Sequence changes in an antibody Fv modelled against molybdopterin synthase sulfur carrier subunit

The target is a bacterial molybdopterin synthase sulfur carrier subunit, a small protein that supplies sulfur for molybdenum cofactor synthesis.

Target sequence: MTRILYFGRVAEKLGTEGALELPAEGLTVREIRRRLADQDEVAADALIRSDVRASVDQVIAGEDALARPDQEIAFFSIFSGG

The site consists mainly of strands and loops. It includes the hydrophobic target residues F7, I60, F76, I78 and F79, together with the polar or charged R3, T16, D57, Q58, D70 and E72. The binder is an Fv whose heavy and light chains are each numbered sequentially, not by an antibody scheme.

Starting sequences: VH: QVQLVQSGAEVKKPGSSVKVSCKASGYNFIVSPTHWVRQAPGQGLEWIGYIMAIANHIEYNQKFKDKATITADESTNTAYMELSSLRSEDTAVYYCARFKYSSAYWGQGTLVTVSS VL: DIQMTQSPSTLSASVGDRVTITCSASSSVVWLHWYQQKPGKAPKLLIYTISNLASGVPARFSGSGSGTEFTLTISSLQPDDFATYYCHQDSALPWTFGQGTKVEVK

A model of the two together, with the target as the first chain:
């Protein structure tokens, strides 16, 4: 199981951590988001939003960025009121 | 290179407050949680909390929830921790830190001394 | 809160000794780290996630354990290793540290 960190409004709904089993070669941020969202309706509502961004190893990551089990993976809402 | 540079030592009277700064450089401050850890003289390490600036997300150790207020200024890459209603038991070195999967970076520490 | 208890609190040792420090958690942890601290200095990461050496840490340091019981081992103590050692969990908030183990000259 790979540790997933949550911050902001995502954390308010899901707590500060989640988990997902990732293959050694990794998955894209898009696929990770989709699999986490598939865990239940609360996760889907929290993660499938335009203001929810991702980071890999504390660097902002786009949807096609690859993330591996040995990296820090986070999802967070951006605080801009937008 | 990653650096966290803290404000200087403070001597304070009981009942007052203090604000410690932690200026970060060499990494993306706003997407990296900044943690605060204290160490009382001759004692171990205690985690106080963290801020993840881009999400305006702050977590506190319940022990320090009414003592510490953690903030950040994204324009200056600086985290702050304010300690209120100071007591002699609050005398400690206060560290800011960045923790990453395989590495840890600490500020030099700020000694806060509370005495009459 | 997950309490981390180290043993021993103080350890007297000589250069060349094998040193073992244990860390016991009040509930299961996965993300367990070890730090070294010398007087007047910030802690330095030695071992991350139980058994992985941090960059620049000598091979004489090793970590092991799982669940609630963890061990830091120094295979042959060197003069630079007289310091205080802390275990640290970041599996659950609040993050907690062990109380420390001071390794001092015999």
């Amino acid at each position: 199981m790979t540790r997933i960190l949550y911050f902001g409004r995502v954390a308010e709904k899901l707590g500060t951590e989640g988990a997902l089993e990732l293959p050694a070669e990794g998955l894209t941020v898009r696929e990770i988001r989709r699999r986490l969202a598939d865990q239940d309706e609360v996760a889907a509502d929290a993660l499938i939003r335009s203001d929810v961004r991702a980071s890999v190893d504390q660097v902002i990551a786009g949807e096609d960025a690859l993330a591996r089990p040995d990296q820090e993976i986070a999802f967070f809402s951006i605080f801009s009121g937008g | 290179q990653v650096q966290l540079v803290q404000s200087g030592a403070e001597v304070k009277k009981p009942g007052s407050s203090v604000k410690v700064s932690c200026k970060a450089s060499g990494y993306n401050f706003i997407v990296s949680p900044t943690h605060w850890v204290r160490q009382a003289p001759g004692q171990g390490l205690e985690w106080i909390g963290y801020i993840m600036a881009i999400a305006n997300h702050i977590e506190y150790n319940q022990k320090f929830k009414d003592k510490a207020t953690i903030t950040a200024d994204e324009s200056t890459n600086t985290a702050y921790m304010e300690l209120s209603s100071l007591r002699s038991e609050d005398t400690a070195v206060y560290y800011c830190a960045r923790f990453k999967y395989s590495s840890a970076y600490w500020g030099q520490g700020t000694l806060v001394t509370v005495s009459s | 809160d997950i309490q981390m208890t180290q043993s021993p609190s103080t350890l007297s040792a000589s250069v060349g000794d094998r040193v073992t420090i244990t860390c016991s958690a009040s509930s299961s942890v996965v993300w367990l780290h070890w730090y070294q601290q010398k007087p007047g200095k910030a802690p330095k990461l030695l071992i991350y996630t139980i058994s992985n050496l941090a960059s620049g840490v000598p091979a004489r340091f090793s970590g092991s354990g799982s669940g609630t019981e963890f061990t830091l081992t120094i295979s042959s103590l060197q003069p630079d290793d007289f310091a205080t050692y802390y275990c640290h969990q970041d599996s659950a908030l609040p993050w907690t540290f062990g109380q420390g183990t001071k390794v001092e000259v015999k």

All structures and binding outcomes described here are computed predictions, not measurements. Each design is compared with the parent sequence, meaning the best one up to that point.

1. Changing D to S at light position 90 is predicted to weaken binding greatly. In the parent, this CDR-L3 aspartate forms a salt bridge with target R3 and hydrogen-bonds to it through its backbone. The variant cannot be placed reliably on the target. Serine keeps the backbone but has no charge, so the salt bridge is probably what is missed.

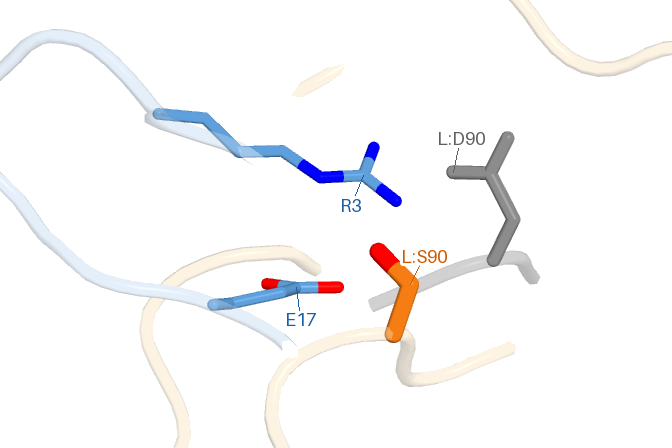
Light D to S at position 90 near target R3 and E17, with the old side chain in gray, the new one in orange and target residues in blue. In every panel, a dashed line is a polar contact in that particular model; the text counts only contacts that most of the models share.

2. I to R at heavy position 54, with S to Y at light position 91, gives a large predicted loss. Heavy I54, in CDR-H2, lies against target F76 and I78 and makes a main-chain hydrogen bond with F79, while light S91 only grazes target R3 and E17. No dependable binding geometry emerges. A charge in the hydrophobic patch or crowding by tyrosine could be responsible.

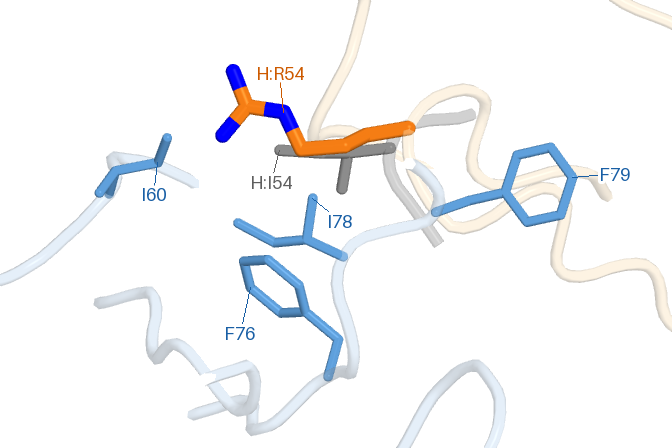
Heavy I to R at position 54, overlaid on the parent pose, with target I60, F76, I78 and F79.

3. Y to H at heavy position 101, with W to Y at light position 31, is predicted to strengthen binding. In CDR-H3, the tyrosine rested against target D70, whereas histidine hydrogen-bonds to its backbone. In CDR-L1, the smaller aromatic ring still lies against target R3, although light L93 loosens its contact with target T16. The new hydrogen bond may help, but neither change is tested alone. This design becomes the parent sequence.

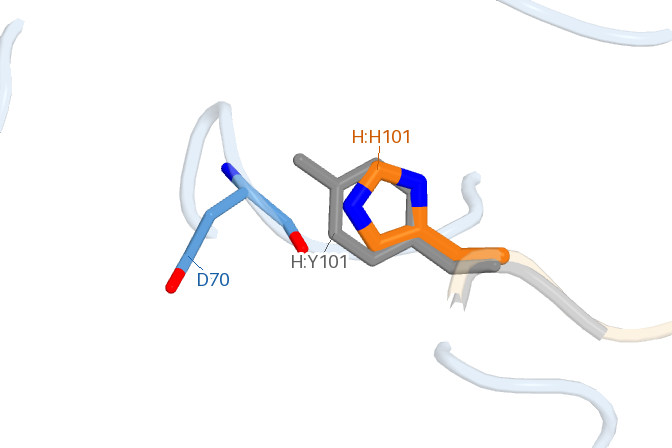
Heavy Y to H at position 101 beside target D70.

4. With Y to D at heavy position 50 and L to H at light position 93, predicted affinity decreases. Heavy Y50 packed against target F7, which the short aspartate hardly reaches. Light H93 sits closer against target T16 than leucine did, and heavy A55 gains contact with target F76. These gains plausibly fail to offset the lost aromatic packing, and the parent is kept.

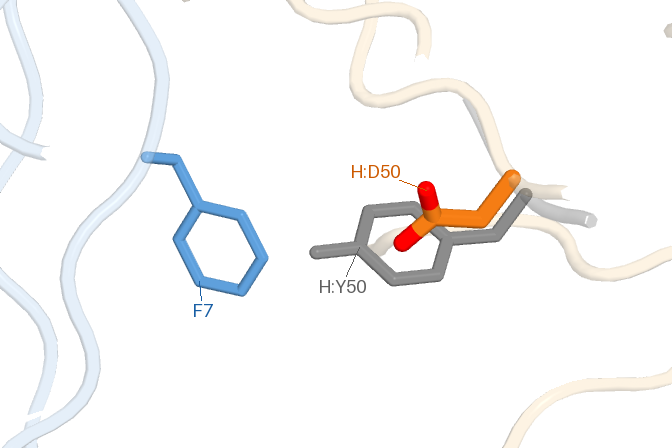
Heavy Y to D at position 50 beside target F7.

5. The design with S to G at heavy position 32 and Y to F at light position 31 comes out behind in the prediction. Glycine gives up the serine's hydrogen bond and close packing with target Q58, while phenylalanine preserves the contact with target R3. Heavy V31 and R98 pack more closely around Q58. The lost hydrogen bond is the likelier cost, though the tyrosine hydroxyl may also matter.

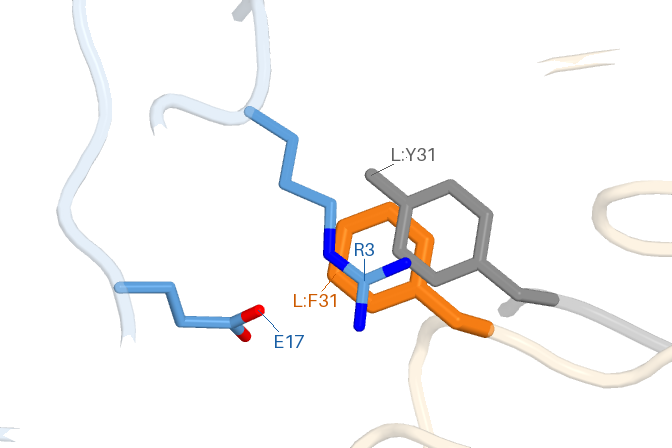
Light Y to F at position 31 near target R3 and E17.

6. N to D at heavy position 56, with Y to G at light position 31, is predicted to be strongly deleterious. Aspartate loses the asparagine's contact with target F79, and glycine leaves target R3 largely uncovered. Heavy I54 also loses its main-chain bond to F79, and heavy A55 its packing on target F7. Both the added charge and the missing ring could contribute to this wider loosening.

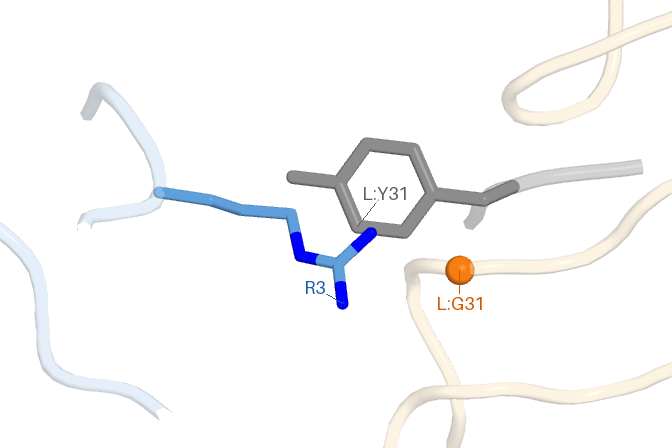
Light Y to G at position 31 beside target R3.

7. N to G at heavy position 56, with V to T at light position 30, yields a predicted gain. Glycine only brushes target F79, so the asparagine's packing there appears dispensable. Light position 30 has no persistent target contact before or after. Heavy V31 newly reaches target F76, and glycine may let CDR-H2 settle more easily, but the effects of the two changes cannot be separated. Both are carried forward.

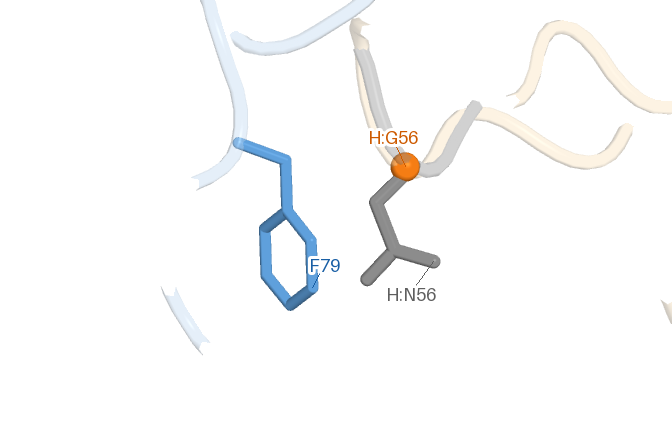
Heavy N to G at position 56 beside target F79.

8. Changing I to W at heavy position 54 and R to Q at heavy position 98 sharply lowers predicted affinity. The parent uses I54 to pack against target F76 and I78, and R98 to hydrogen-bond to target Q58. The variant's placement is uncertain. Tryptophan is hydrophobic but may be too bulky here, and the loss of arginine could account for some or all of the effect.

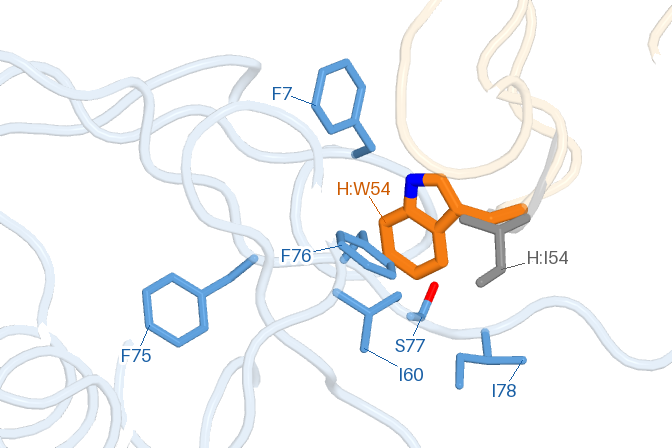
Heavy I to W at position 54, overlaid on the parent pose, with target F7, I60, F76 and I78.

9. V to I at light position 29 is predicted to be neutral. Neither residue makes a lasting contact with the target, so the extra carbon presumably has little to act on. The parent sequence keeps valine.

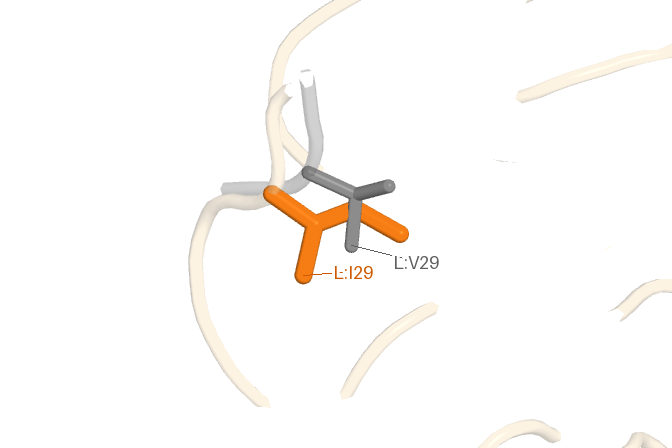
Light V to I at position 29, with no target residue near enough to be drawn.

10. H to F at heavy position 57 produces a large predicted loss. The CDR-H2 histidine packed against target F7 and G8 and hydrogen-bonded to the G8 backbone. Phenylalanine cannot form that bond, and lies against target G8 and E12 instead. Heavy A55 and V31 also lose contact with target F7 and F76, respectively. The polar ring therefore seems to help position the binder over the aromatic patch.

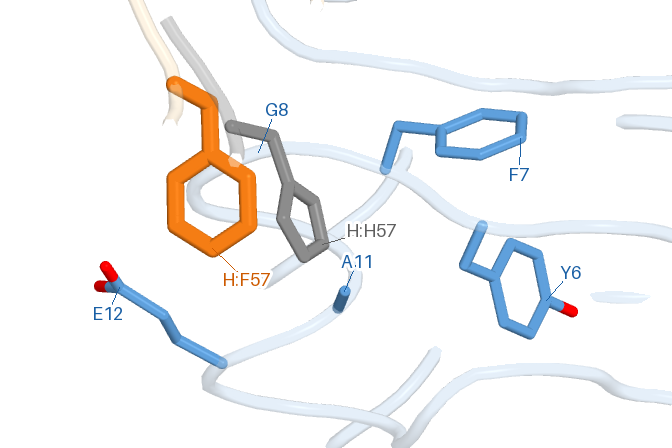
Heavy H to F at position 57 near target F7, G8 and E12.

11. R to N at heavy position 98 is predicted to weaken binding substantially. Asparagine still hydrogen-bonds to target Q58, but heavy H101 loses a backbone hydrogen bond to target E72. Keeping a bond to Q58 is thus not enough. Arginine's length may support the shape of CDR-H3, and its charge may suit the nearby target D57.

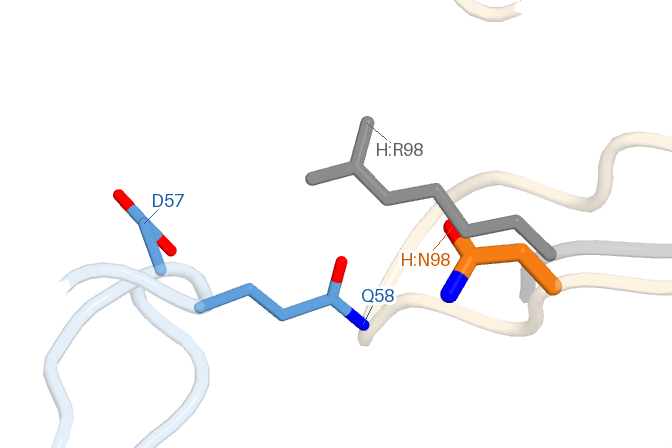
Heavy R to N at position 98 near target D57 and Q58.

12. With A to W at heavy position 55, the design falls far behind in the prediction. The alanine methyl group sat against target F7, and with tryptophan no well-defined complex is obtained. There is probably too little room for an indole ring.

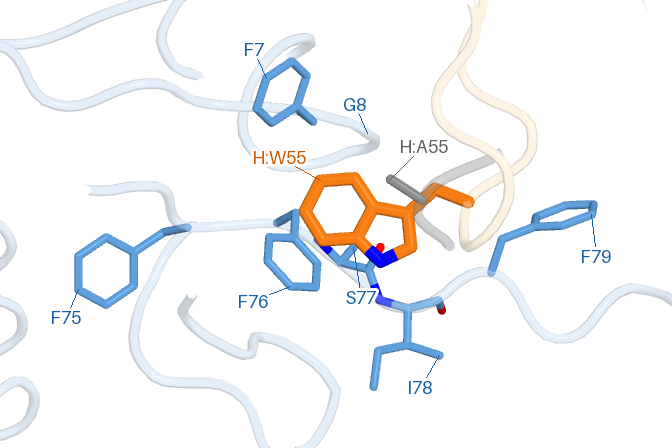
Heavy A to W at position 55, overlaid on the parent pose, with target F7, G8, F76 and F79.

13. A to L at heavy position 55, with H to Q at heavy position 57, greatly decreases predicted affinity. Both parent residues touch target F7, and H57 also bonds to the target G8 backbone. The variant has no reliable orientation. Leucine may crowd the site, as tryptophan appeared to, while glutamine can donate a hydrogen bond but lacks the histidine ring.

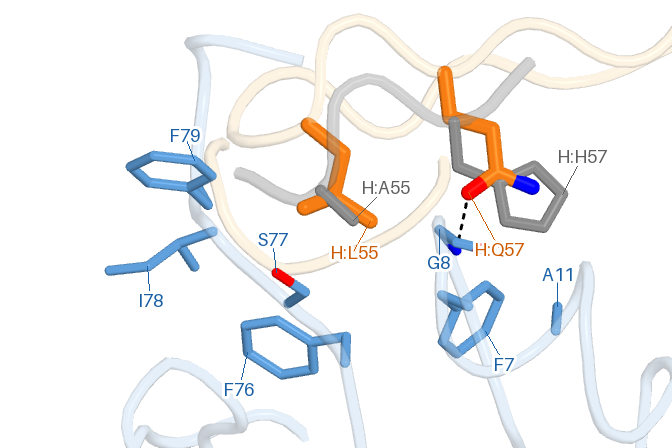
Heavy A to L at position 55 and H to Q at position 57, near target F7, G8 and F76.

14. N to D at heavy position 28 is predicted to be beneficial. At the edge of the interface in CDR-H1, asparagine lightly touched target Q58 and I60, and aspartate lightly touches Q58 alone. The contacts do not explain the gain, which might reflect charge or loop conformation. This design becomes the parent sequence.

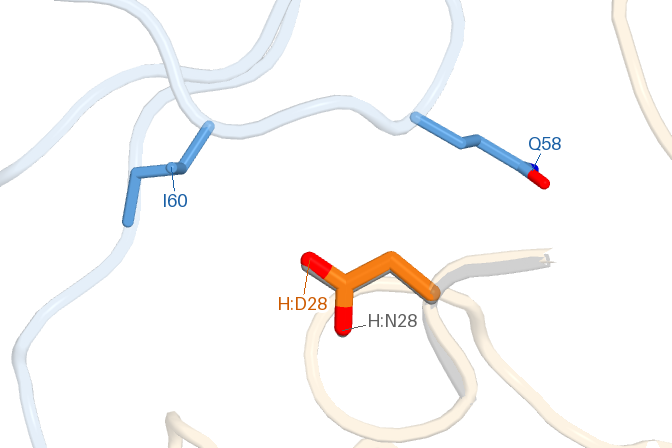
Heavy N to D at position 28 near target Q58 and I60.

15. A to S at heavy position 53, with I to N at heavy position 54, leads to a large predicted loss. Serine makes a faint contact with target F79, where alanine had no steady one. Asparagine retains the main-chain bond to F79 but loses the packing on target F76 and I78, and heavy V31 withdraws from target Q58. This suggests that the backbone bond cannot replace hydrophobic packing, although serine may share the cost.

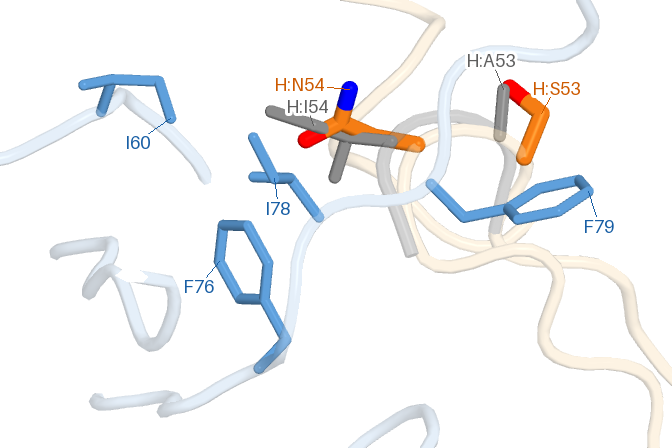
Heavy I to N at position 54 and A to S at position 53, near target I60, F76, I78 and F79.

16. V to S at heavy position 31, with S to N at heavy position 32, is predicted to be highly deleterious. Valine nestled against target Q58, I60 and F76, and the neighbouring serine hydrogen-bonded to Q58. No trustworthy pose is found. The first change removes nonpolar surface, and the second may add too much length for that hydrogen bond.

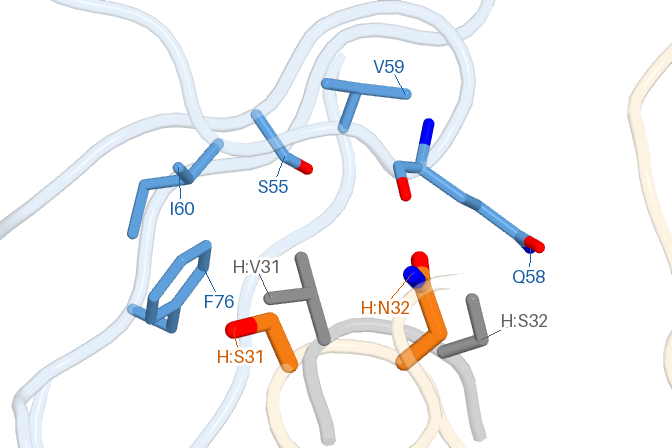
Heavy V to S at position 31 and S to N at position 32, overlaid on the parent pose, with target Q58, I60 and F76.

17. I to K at heavy position 54, with Y to P at light position 31, is predicted to weaken binding severely. The parent residues cover target F76 and I78 on the heavy side and target R3 on the light side. The variant's position on the target is unresolved. Lysine brings charge to a hydrophobic patch, while proline removes the aromatic ring and may distort CDR-L1.

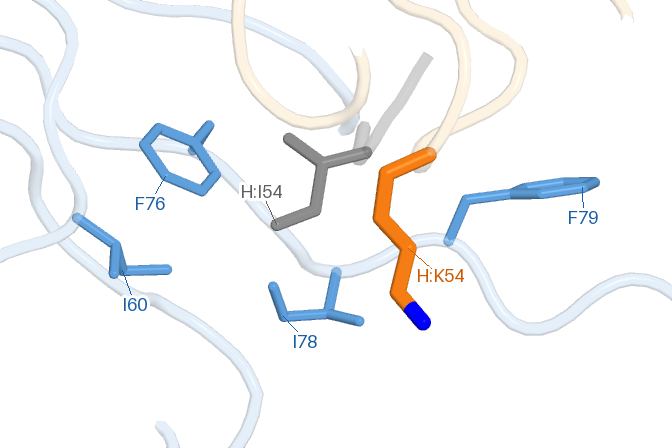
Heavy I to K at position 54, overlaid on the parent pose, with target I60, F76, I78 and F79.

18. With P to D at heavy position 33 and Y to L at light position 31, predicted affinity drops steeply. Proline packed against target F7 and tyrosine against target R3, and the variant yields no convincing complex. A carboxylate is probably a poor neighbour for the phenyl ring, and leucine offers arginine no flat aromatic face.

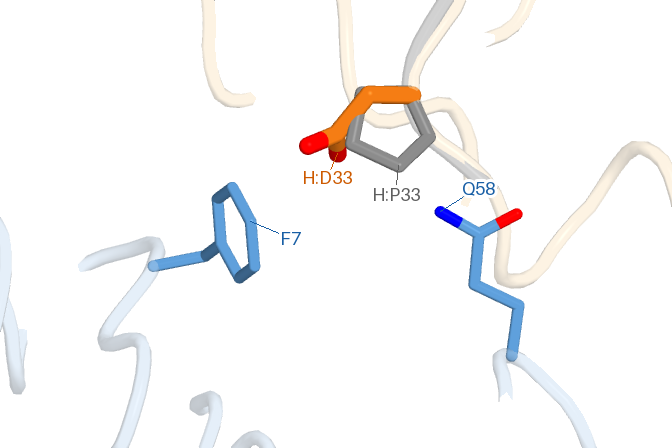
Heavy P to D at position 33, overlaid on the parent pose, with target F7 and Q58.

The best design overall is design 14. It carries N to D at position 28, N to G at position 56 and Y to H at position 101 in the heavy chain, with V to T at position 30 and W to Y at position 31 in the light chain. It is predicted to bind far more strongly than the starting design, and its interface is modelled with confidence.

Final sequences: VH: QVQLVQSGAEVKKPGSSVKVSCKASGYDFIVSPTHWVRQAPGQGLEWIGYIMAIAGHIEYNQKFKDKATITADESTNTAYMELSSLRSEDTAVYYCARFKHSSAYWGQGTLVTVSS VL: DIQMTQSPSTLSASVGDRVTITCSASSSVTYLHWYQQKPGKAPKLLIYTISNLASGVPARFSGSGSGTEFTLTISSLQPDDFATYYCHQDSALPWTFGQGTKVEVK

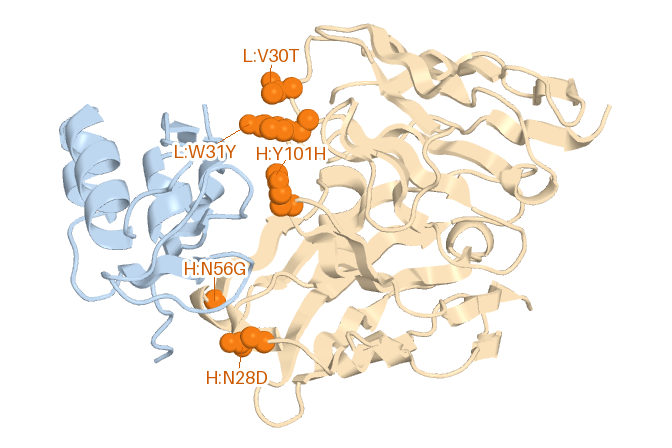
The whole final complex, with the target in pale blue, the binder in pale orange and side chains that differ from the start as orange spheres.

The predictions favor close, largely nonpolar packing over target F7, I60, F76 and I78, supplied by heavy V31, P33, Y50, M52, I54 and A55. Position 55 appears to need a small side chain, and position 54 a medium-sized hydrophobic one, although I54 is only ever replaced alongside another change.

Around this patch, the predictions favor specific polar partners: histidine at heavy 57 for the target G8 backbone, serine at heavy 32 and arginine at heavy 98 for target Q58, and histidine at heavy 101 for target D70 and E72. Target R3 is best served by aspartate at light 90 and an aromatic residue at light 31, with tyrosine in the best design. At the rim, aspartate at heavy 28 is favored, and glycine at heavy 56 is compatible with a predicted gain. The changes to avoid, on these predictions, are added charge, polarity or bulk in the hydrophobic patch, and replacement of the polar residues that anchor its edges.